Designing a minibinder against Cmr5

A tyrosine stands out from one helix of Cmr5, with more aromatic side chains just along the helix and charged ones close by. This surface, on the CRISPR type III-B/RAMP module-associated protein Cmr5 from a Thermoprotei archaeon, is the site for a helical minibinder of 73 residues. All structures and binding effects here are model predictions, so experiments might show something different.

Target sequence: MSRPLIRMIEREEKGINIKENVKEIALLLSNYLDYFTPERYTYTKHGIMGPVGKLLGAMEGMRFKSKEALLGYIINIHNNTSLTKISPEAEKLLEDALDKLISLRSKVSDRTWLRIIRELDYAVYFNRISIILEKVEKKKQSEGE

Starting binder: DDDDDDDEEEEEEIEELMEALDEVREEMRELLDENLEEILEEGDEELIERARDLARRFRRYKSAFDDLERRLQ

The two are predicted to dock like this:
Amino acid sequence: MSRPLIRMIEREEKGINIKENVKEIALLLSNYLDYFTPERYTYTKHGIMGPVGKLLGAMEGMRFKSKEALLGYIINIHNNTSLTKISPEAEKLLEDALDKLISLRSKVSDRTWLRIIRELDYAVYFNRISIILEKVEKKKQSEGE
Amino acid sequence: DDDDDDDEEEEEEIEELMEALDEVREEMRELLDENLEEILEEGDEELIERARDLARRFRRYKSAFDDLERRLQ
Repeated sequence: MSRPLIRMIEREEKGINIKENVKEIALLLSNYLDYFTPERYTYTKHGIMGPVGKLLGAMEGMRFKSKEALLGYIINIHNNTSLTKISPEAEKLLEDALDKLISLRSKVSDRTWLRIIRELDYAVYFNRISIILEKVEKKKQSEGE
Repeated sequence: DDDDDDDEEEEEEIEELMEALDEVREEMRELLDENLEEILEEGDEELIERARDLARRFRRYKSAFDDLERRLQ
């Protein structure tokens, strides 16, 4: 018997390239986070993910009345915790990510959906880590000379 | 009658890599929940190196996971 078909279906469900979709959405969310600049991350109760953690949590359970309501909720968190109010560019990044997530939800099973949310969390989180470590390294180079 | 053994080994390896990815993500969260500002503002070398090690481990496990999935196509 060949390898289990279930794993291939979960990865490439119904002709959908899950890896490419996760990459695209993670990039939008990561680019949004460049605009999220709180005074201290530990005071926000959102950490380095900012409002993106709440966005992914809401998408996981589909717990929102509409796209517009969820977007407004996320924007409100941004405006109450970031030093700068959300810009039109940052808002568009969030909206584009939400559009792709809503479209993708209807095309995959519940199990695949949970996998997608998990992979998005990993991709965005570790991208933020890479940025933090790069900034720390640059700071050390300018000081260590 | 022997084909099932090969599938079980590969399935087990995939599960182990997924668990390793989960563990690294959780370790990083715990590290950062308590130490992010010390890393960002004070440049604590021990905390930075722990974060770098976790990031390298994540990339290694993710690469291994991706390679295994490609071979199973």

The tyrosine is the target's Y122. Every mutation below is in the binder, and each variant is compared with the reference, the best design up to that point. The starting binder is the first reference.

What does L40A+D66M do? Binder L40 rests against target Y41 and I132, while D66 forms a salt bridge with target K19.

Result: Predicted affinity decreases sharply, and the variant has no reliable pose. Alanine offers less hydrophobic surface and methionine cannot pair with a lysine's charge, so either mutation could be responsible.

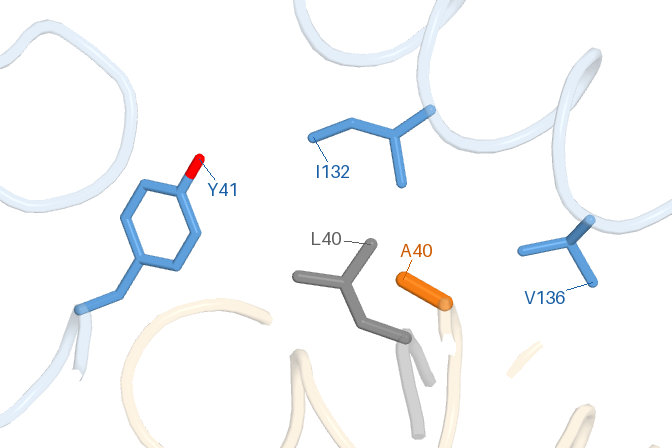
L40A near target Y41, I132 and V136, with the old side chain in gray, the new one in orange and target residues in blue. Throughout, dashed lines are the polar contacts of just the one model drawn; the discussion ignores those that don't recur across predictions.

How does L36H+F58L fare? L36, in a binder loop, touches target Y41, I48 and I132. F58, on the binder's third helix, lies against target Y122 and F126.

Result: There is a large decrease in predicted affinity, with no trustworthy placement of the binder. Histidine may fit its spot poorly, or leucine may cover the target's rings less well than phenylalanine.

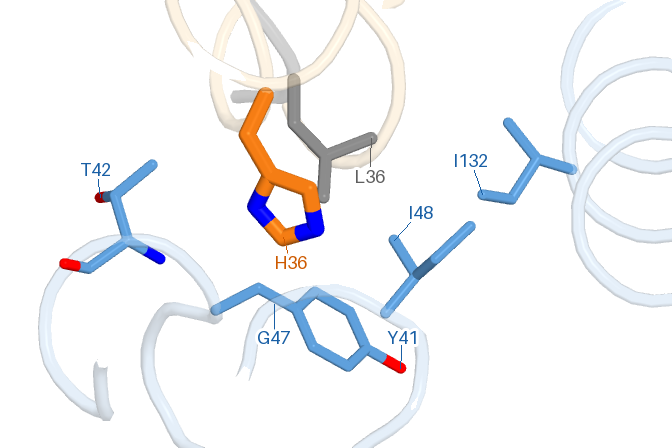
L36H laid onto the reference pose, near target Y41, I48 and I132.

What about D7E? Near the binder's N-terminus, D7 hydrogen bonds to the backbone of target R3 and touches P4.

Result: Predicted affinity is essentially unchanged, and the reference stays. The longer glutamate forms a salt bridge with target R7 instead, apparently an even trade.

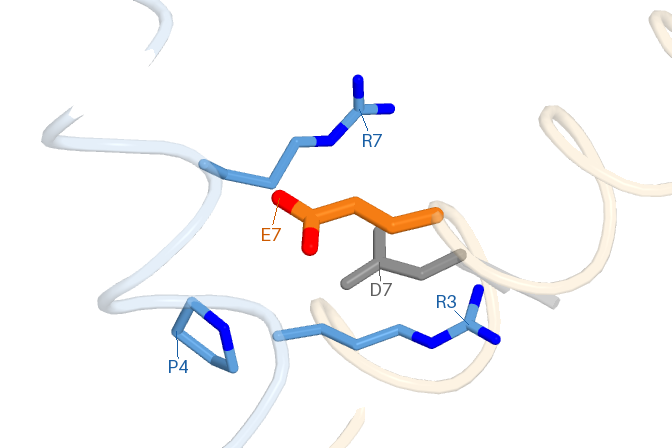
D7E near target R3, P4 and R7, with the old binder laid onto the new pose.

What comes of A20L+L36G+E69D? Binder A20 has no consistent target contact, L36 touches target Y41, I48 and I132, and E69 forms salt bridges with target R11 and R115.

Result: Predicted affinity increases greatly, and this variant becomes the reference. Neither L20 nor G36 holds on to the target, and D69 only grazes target K19. The binder shifts, however: its R29 now meets target Y125, and its D33 touches target G47 and hydrogen bonds to the backbone of I48. Binder E37 leaves target R40 and Y41. A more flexible loop may allow this new seating, but no single mutation can be credited.

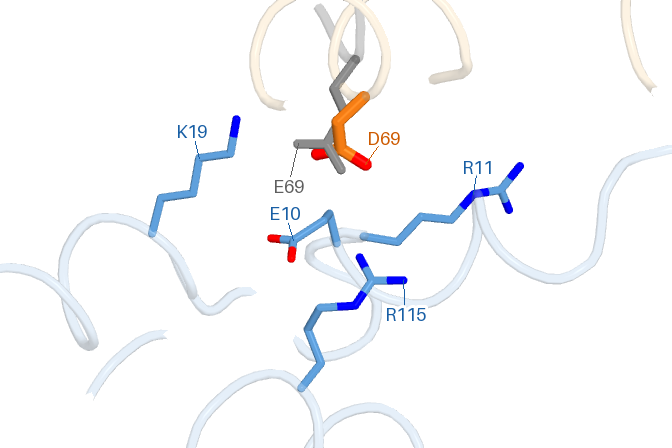
E69D with target E10, R11, K19 and R115.

What happens with M18V? On the binder's first helix, M18 now only brushes target R118 and Y122.

Result: Predicted affinity increases, so V18 joins the reference. Valine touches the same residues just as lightly, leaving the gain unexplained by contacts.

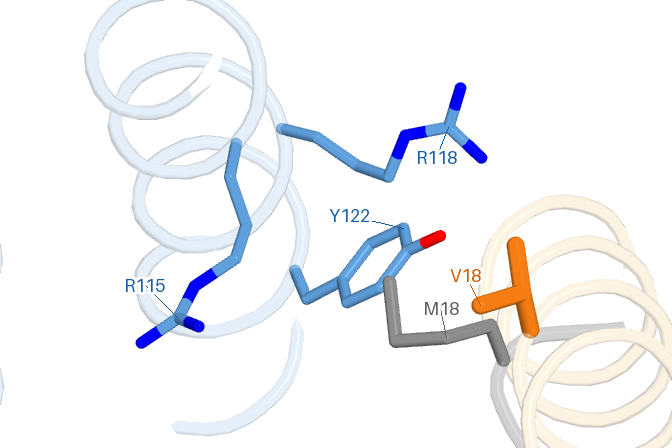
M18V beside target R115, R118 and Y122.

How does L40Q+D66S compare? Binder L40 sits against target I132, and D66 pairs with target K19.

Result: Predicted affinity decreases steeply. The pose moves, Q40 lies against target K135 and V136, and S66 finds no lasting partner. Binder E41 also loses its salt bridge to target K135. Giving up both a hydrophobic contact and charge pairs probably accounts for the loss.

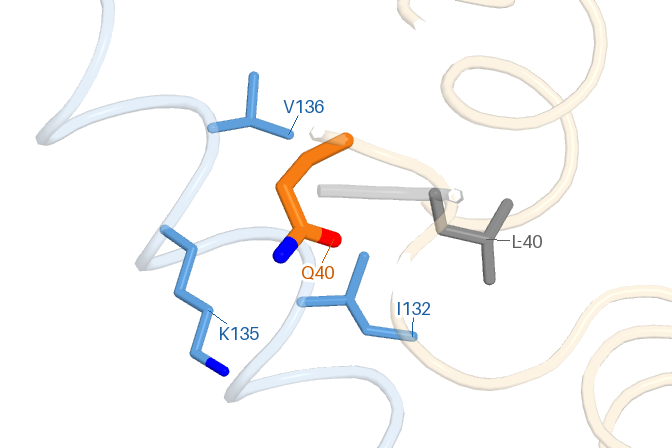
L40Q with target I132, K135 and V136.

What is the effect of I39Q+F58M? Binder I39 barely reaches target R40, while F58 lies against target Y122 and F126.

Result: A large decrease in predicted affinity follows, and no dependable pose emerges. Methionine lacks the flat ring that suits aromatic neighbours, and a polar residue at 39 might disturb the binder's own packing.

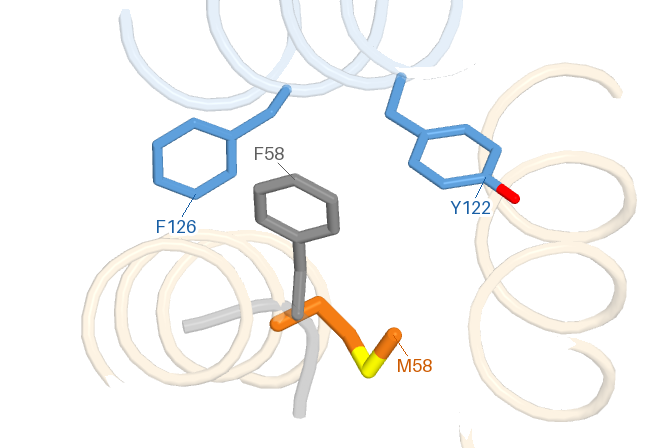
F58M laid onto the reference pose, beside target Y122 and F126.

What does R29Q+E41D+R59E change? Binder R29 rests on target Y125 and R59 on target F126. E41 touches target I132 and forms a salt bridge with K135.

Result: Predicted affinity decreases. Q29 keeps its contact with Y125 and adds a hydrogen bond, and E59 still touches F126. The shorter D41 leaves I132 and K135 and only skims target K139, a plausible source of the loss.

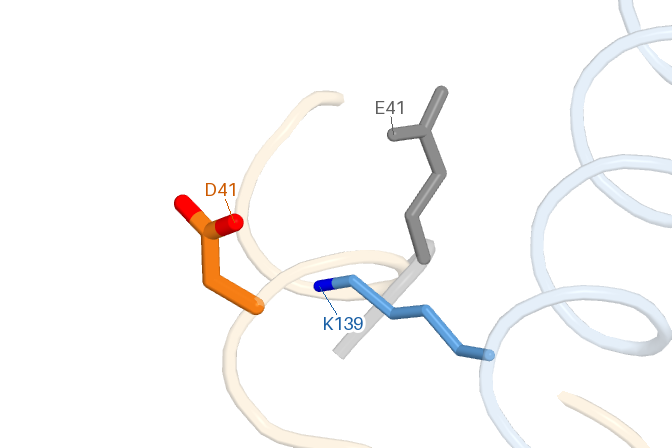
E41D near target K139, with the old binder laid onto the new pose.

And R29Q alone? The arginine being replaced lies along target Y125.

Result: Predicted affinity holds about steady, and the reference keeps R29. Glutamine also rests on Y125, so the positive charge seems dispensable. This points to E41D, R59E or the combination as the cause of the previous decrease.

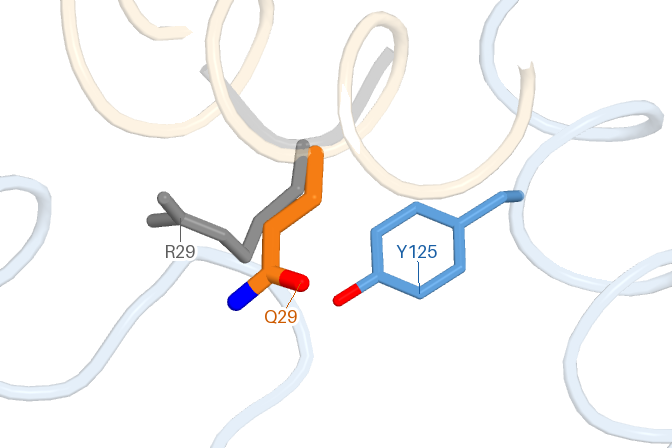
R29Q beside target Y125.

Where does D22L+L40I lead? Binder D22 hydrogen bonds to target Y122, and L40 touches target I132.

Result: Predicted affinity increases, and both mutations enter the reference. L22 packs against Y122 and target R118, while I40 keeps the contact with I132. A tyrosine ring and an arginine's carbon chain both offer surface for a leucine, which may outweigh the lost hydrogen bond. I40 could contribute too.

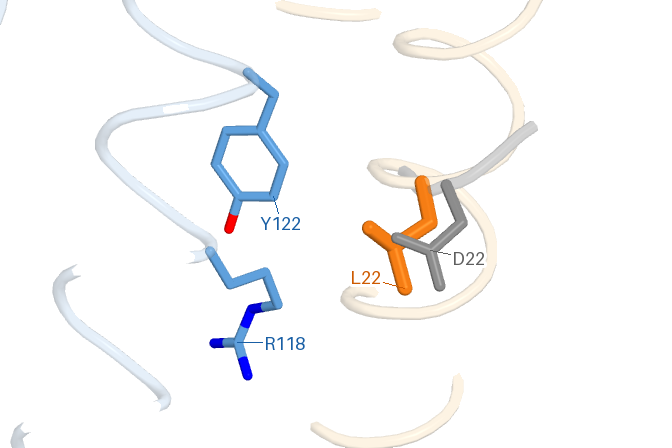
D22L with target R118 and Y122.

What follows from I40N+D69A? Binder I40 sits against target I132, and D69 now forms a salt bridge with target R115.

Result: The variant shows a decrease in predicted affinity. N40 only grazes target K139, A69 hardly reaches R115, and binder V18 and L22 slip off target R118. Binder I39 takes up contact with I132 and K62 pairs with target E119, but these evidently do not make up the difference.

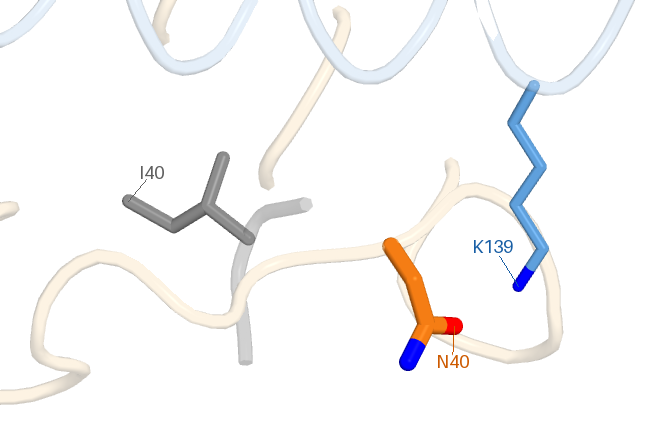
I40N near target K139, with the old binder laid onto the new pose.

How does E41I+D66Y turn out? Binder E41 touches target I132 and pairs with K135, while D66 pairs with target K19.

Result: Predicted affinity decreases heavily, and the binder's position becomes uncertain. Each mutation takes an acid away from a target lysine, and the added hydrophobic bulk seems a poor substitute.

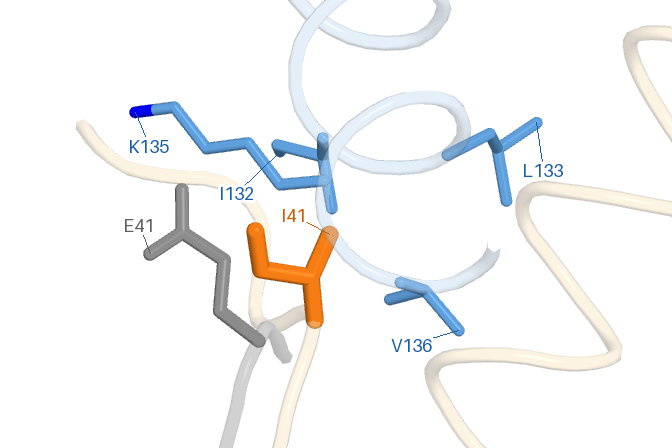
E41I laid onto the reference pose, near target I132, L133, K135 and V136.

What about R25E? Binder R25 forms a salt bridge with target D121 and stretches across Y122 and Y125.

Result: Predicted affinity decreases. E25 still touches both tyrosines but puts a negative charge beside D121, so repulsion in place of attraction is the likely cause. Binder V18 also loses target R118, and L22 loses Y122.

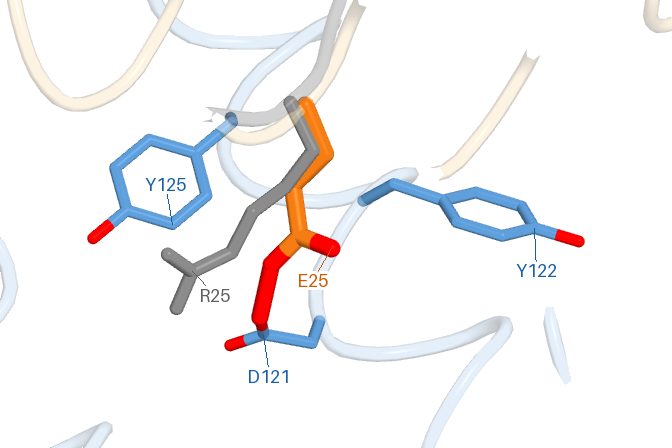
R25E with target D121, Y122 and Y125.

What does R29L do? Binder R29 again starts out against target Y125.

Result: The decrease in predicted affinity is large. Leucine still touches Y125, though binder D66 loses its distant salt bridge with target K19. The local contacts do not explain this. Since glutamine is tolerated, the position may prefer a long side chain with a polar tip.

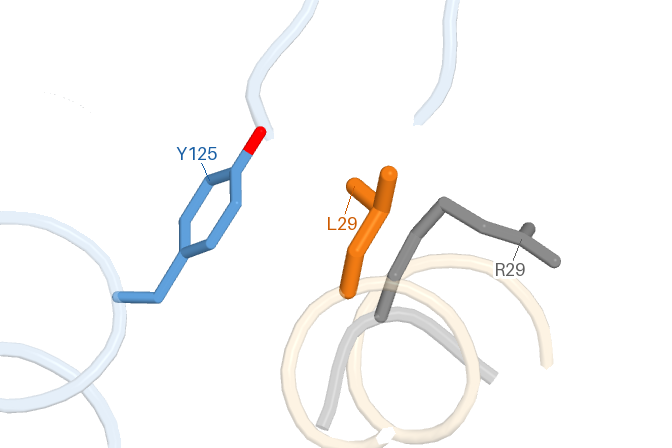
R29L beside target Y125.

How does M28W+R29Y fare? Binder M28 nestles among target Y125, F126 and I129, and its neighbour R29 touches Y125.

Result: Predicted affinity decreases sharply, with no credible pose. Two bulky rings may crowd a patch that flexible side chains can mould to, although their effects cannot be separated.

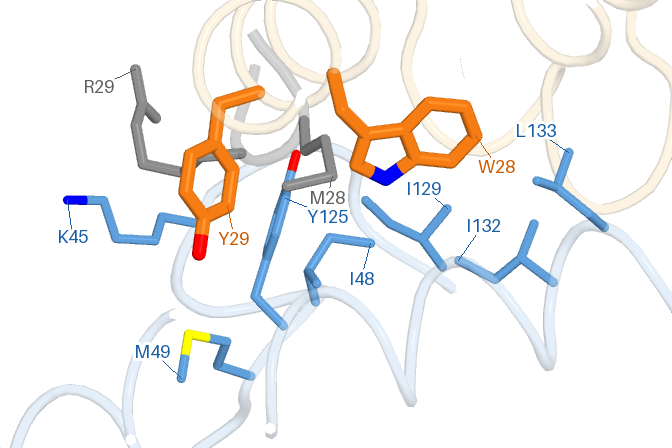
M28W+R29Y near target I48, Y125, I129 and I132.

What happens with E37W? On the binder's second helix, E37 lies against target I48 and I132 and forms a salt bridge with R128.

Result: Predicted affinity decreases by a wide margin. Tryptophan settles against target R40 and Y43 instead, and the pose shifts. Binder E41 loses target I132 and K135, and V18 loses target R118. Glutamate probably suits this spot because it is slim enough to fit and can pair with the arginine.

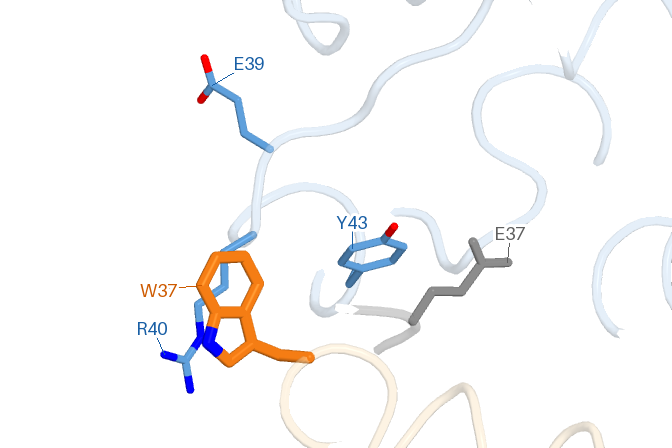
E37W near target E39, R40 and Y43, with the old binder laid onto the new pose.

What comes of D33G+E38Q+Q73R? Binder D33 touches target G47 and hydrogen bonds to the backbone of target I48. E38 only brushes target Y43, as Q73 does target R115.

Result: Again there is a large decrease in predicted affinity. G33 barely meets target Y43 and T44, Q38 has no stable contact, and R73 skims target R7. Binder D66 also loses its salt bridge with target K19. D33 had the most contact to give up, making D33G the leading suspect.

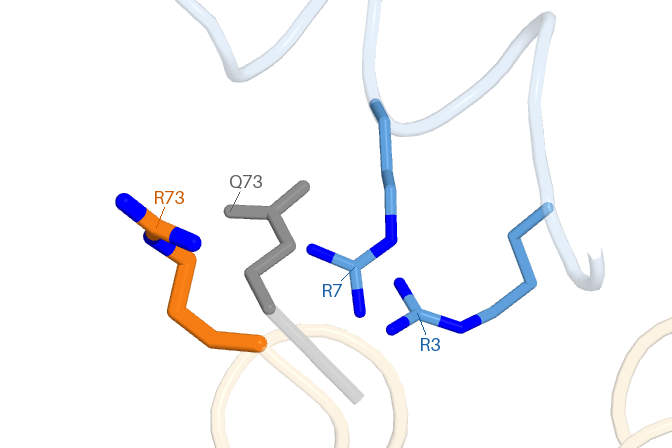
Q73R near target R3 and R7, with the old binder laid onto the new pose.

How does F58M+D69W compare? Binder F58 lies against target Y122 and F126, and D69 pairs with target R115.

Result: Predicted affinity decreases. M58 keeps both aromatic partners, and W69 rests on target I9 and R115 without a salt bridge. Binder K62 gains a salt bridge with target E119, but V18 and L22 leave target R118 and F65 leaves R115. Either mutation may loosen the fit. Methionine at 58 can evidently support a pose, hinting that I39Q played a part in the earlier loss.

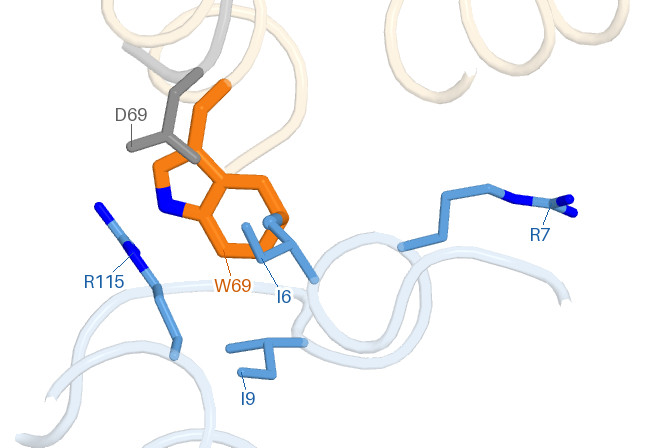
D69W with target I6, R7, I9 and R115.

What is the effect of L32Y+D33Q+D69W? Binder L32 touches target I48 and I129, D33 holds the target loop at G47 and I48, and D69 pairs with target R115.

Result: Predicted affinity decreases greatly, and no pose can be trusted. The previous variant kept a pose with W69, so suspicion falls on crowding by Y32 or a disturbed backbone hydrogen bond at 33.

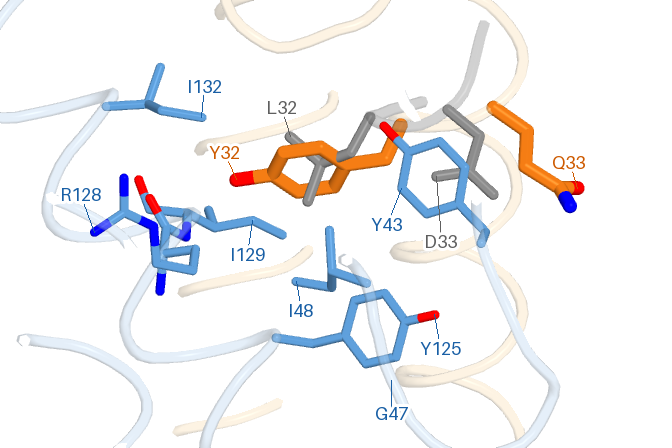
L32Y+D33Q near target G47, I48, R128 and I129.

The best design overall is the reference reached with D22L+L40I, carrying M18V+A20L+D22L+L36G+L40I+E69D relative to the start. Its predicted affinity is far higher than the starting binder's, and its interface is modelled with confidence.

Final binder: DDDDDDDEEEEEEIEELVELLLEVREEMRELLDENGEEIIEEGDEELIERARDLARRFRRYKSAFDDLDRRLQ

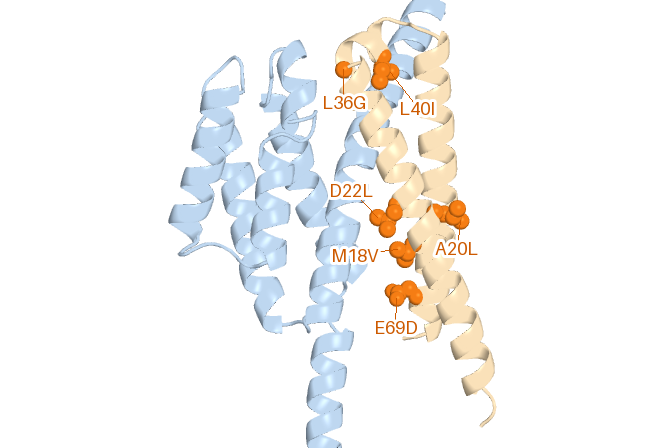
The final complex, with the target in pale blue, the binder in pale orange and side chains that differ from the start as orange spheres.

What does this target want? The predictions favor hydrophobic cover along its aromatic helix: binder V18, L21 and L22 around target R118 and Y122, F58 against target Y122 and F126, and M28 and L32 around target I129. They also favor leucine or isoleucine at binder position 40, beside target I132, and a long polar residue, arginine or glutamine, at 29, on target Y125.

Around that core, the predictions favor matched charges. Binder R25 faces target D121, while binder E37, E41, D66 and D69 face target R128, K135, K19 and R115 respectively. Binder D33 holds the target's loop by its backbone, and glycine at binder position 36 accompanies the preferred seating.

The clearest things to avoid, each tested alone, are a negative charge at binder position 25, leucine at 29 and tryptophan at 37. Variants with large rings at 28 or 32, small or polar residues at 40, or replacements at 33, 41, 58 or 66 also have lower predicted affinity, though those mutations always came in combination and their individual costs remain uncertain.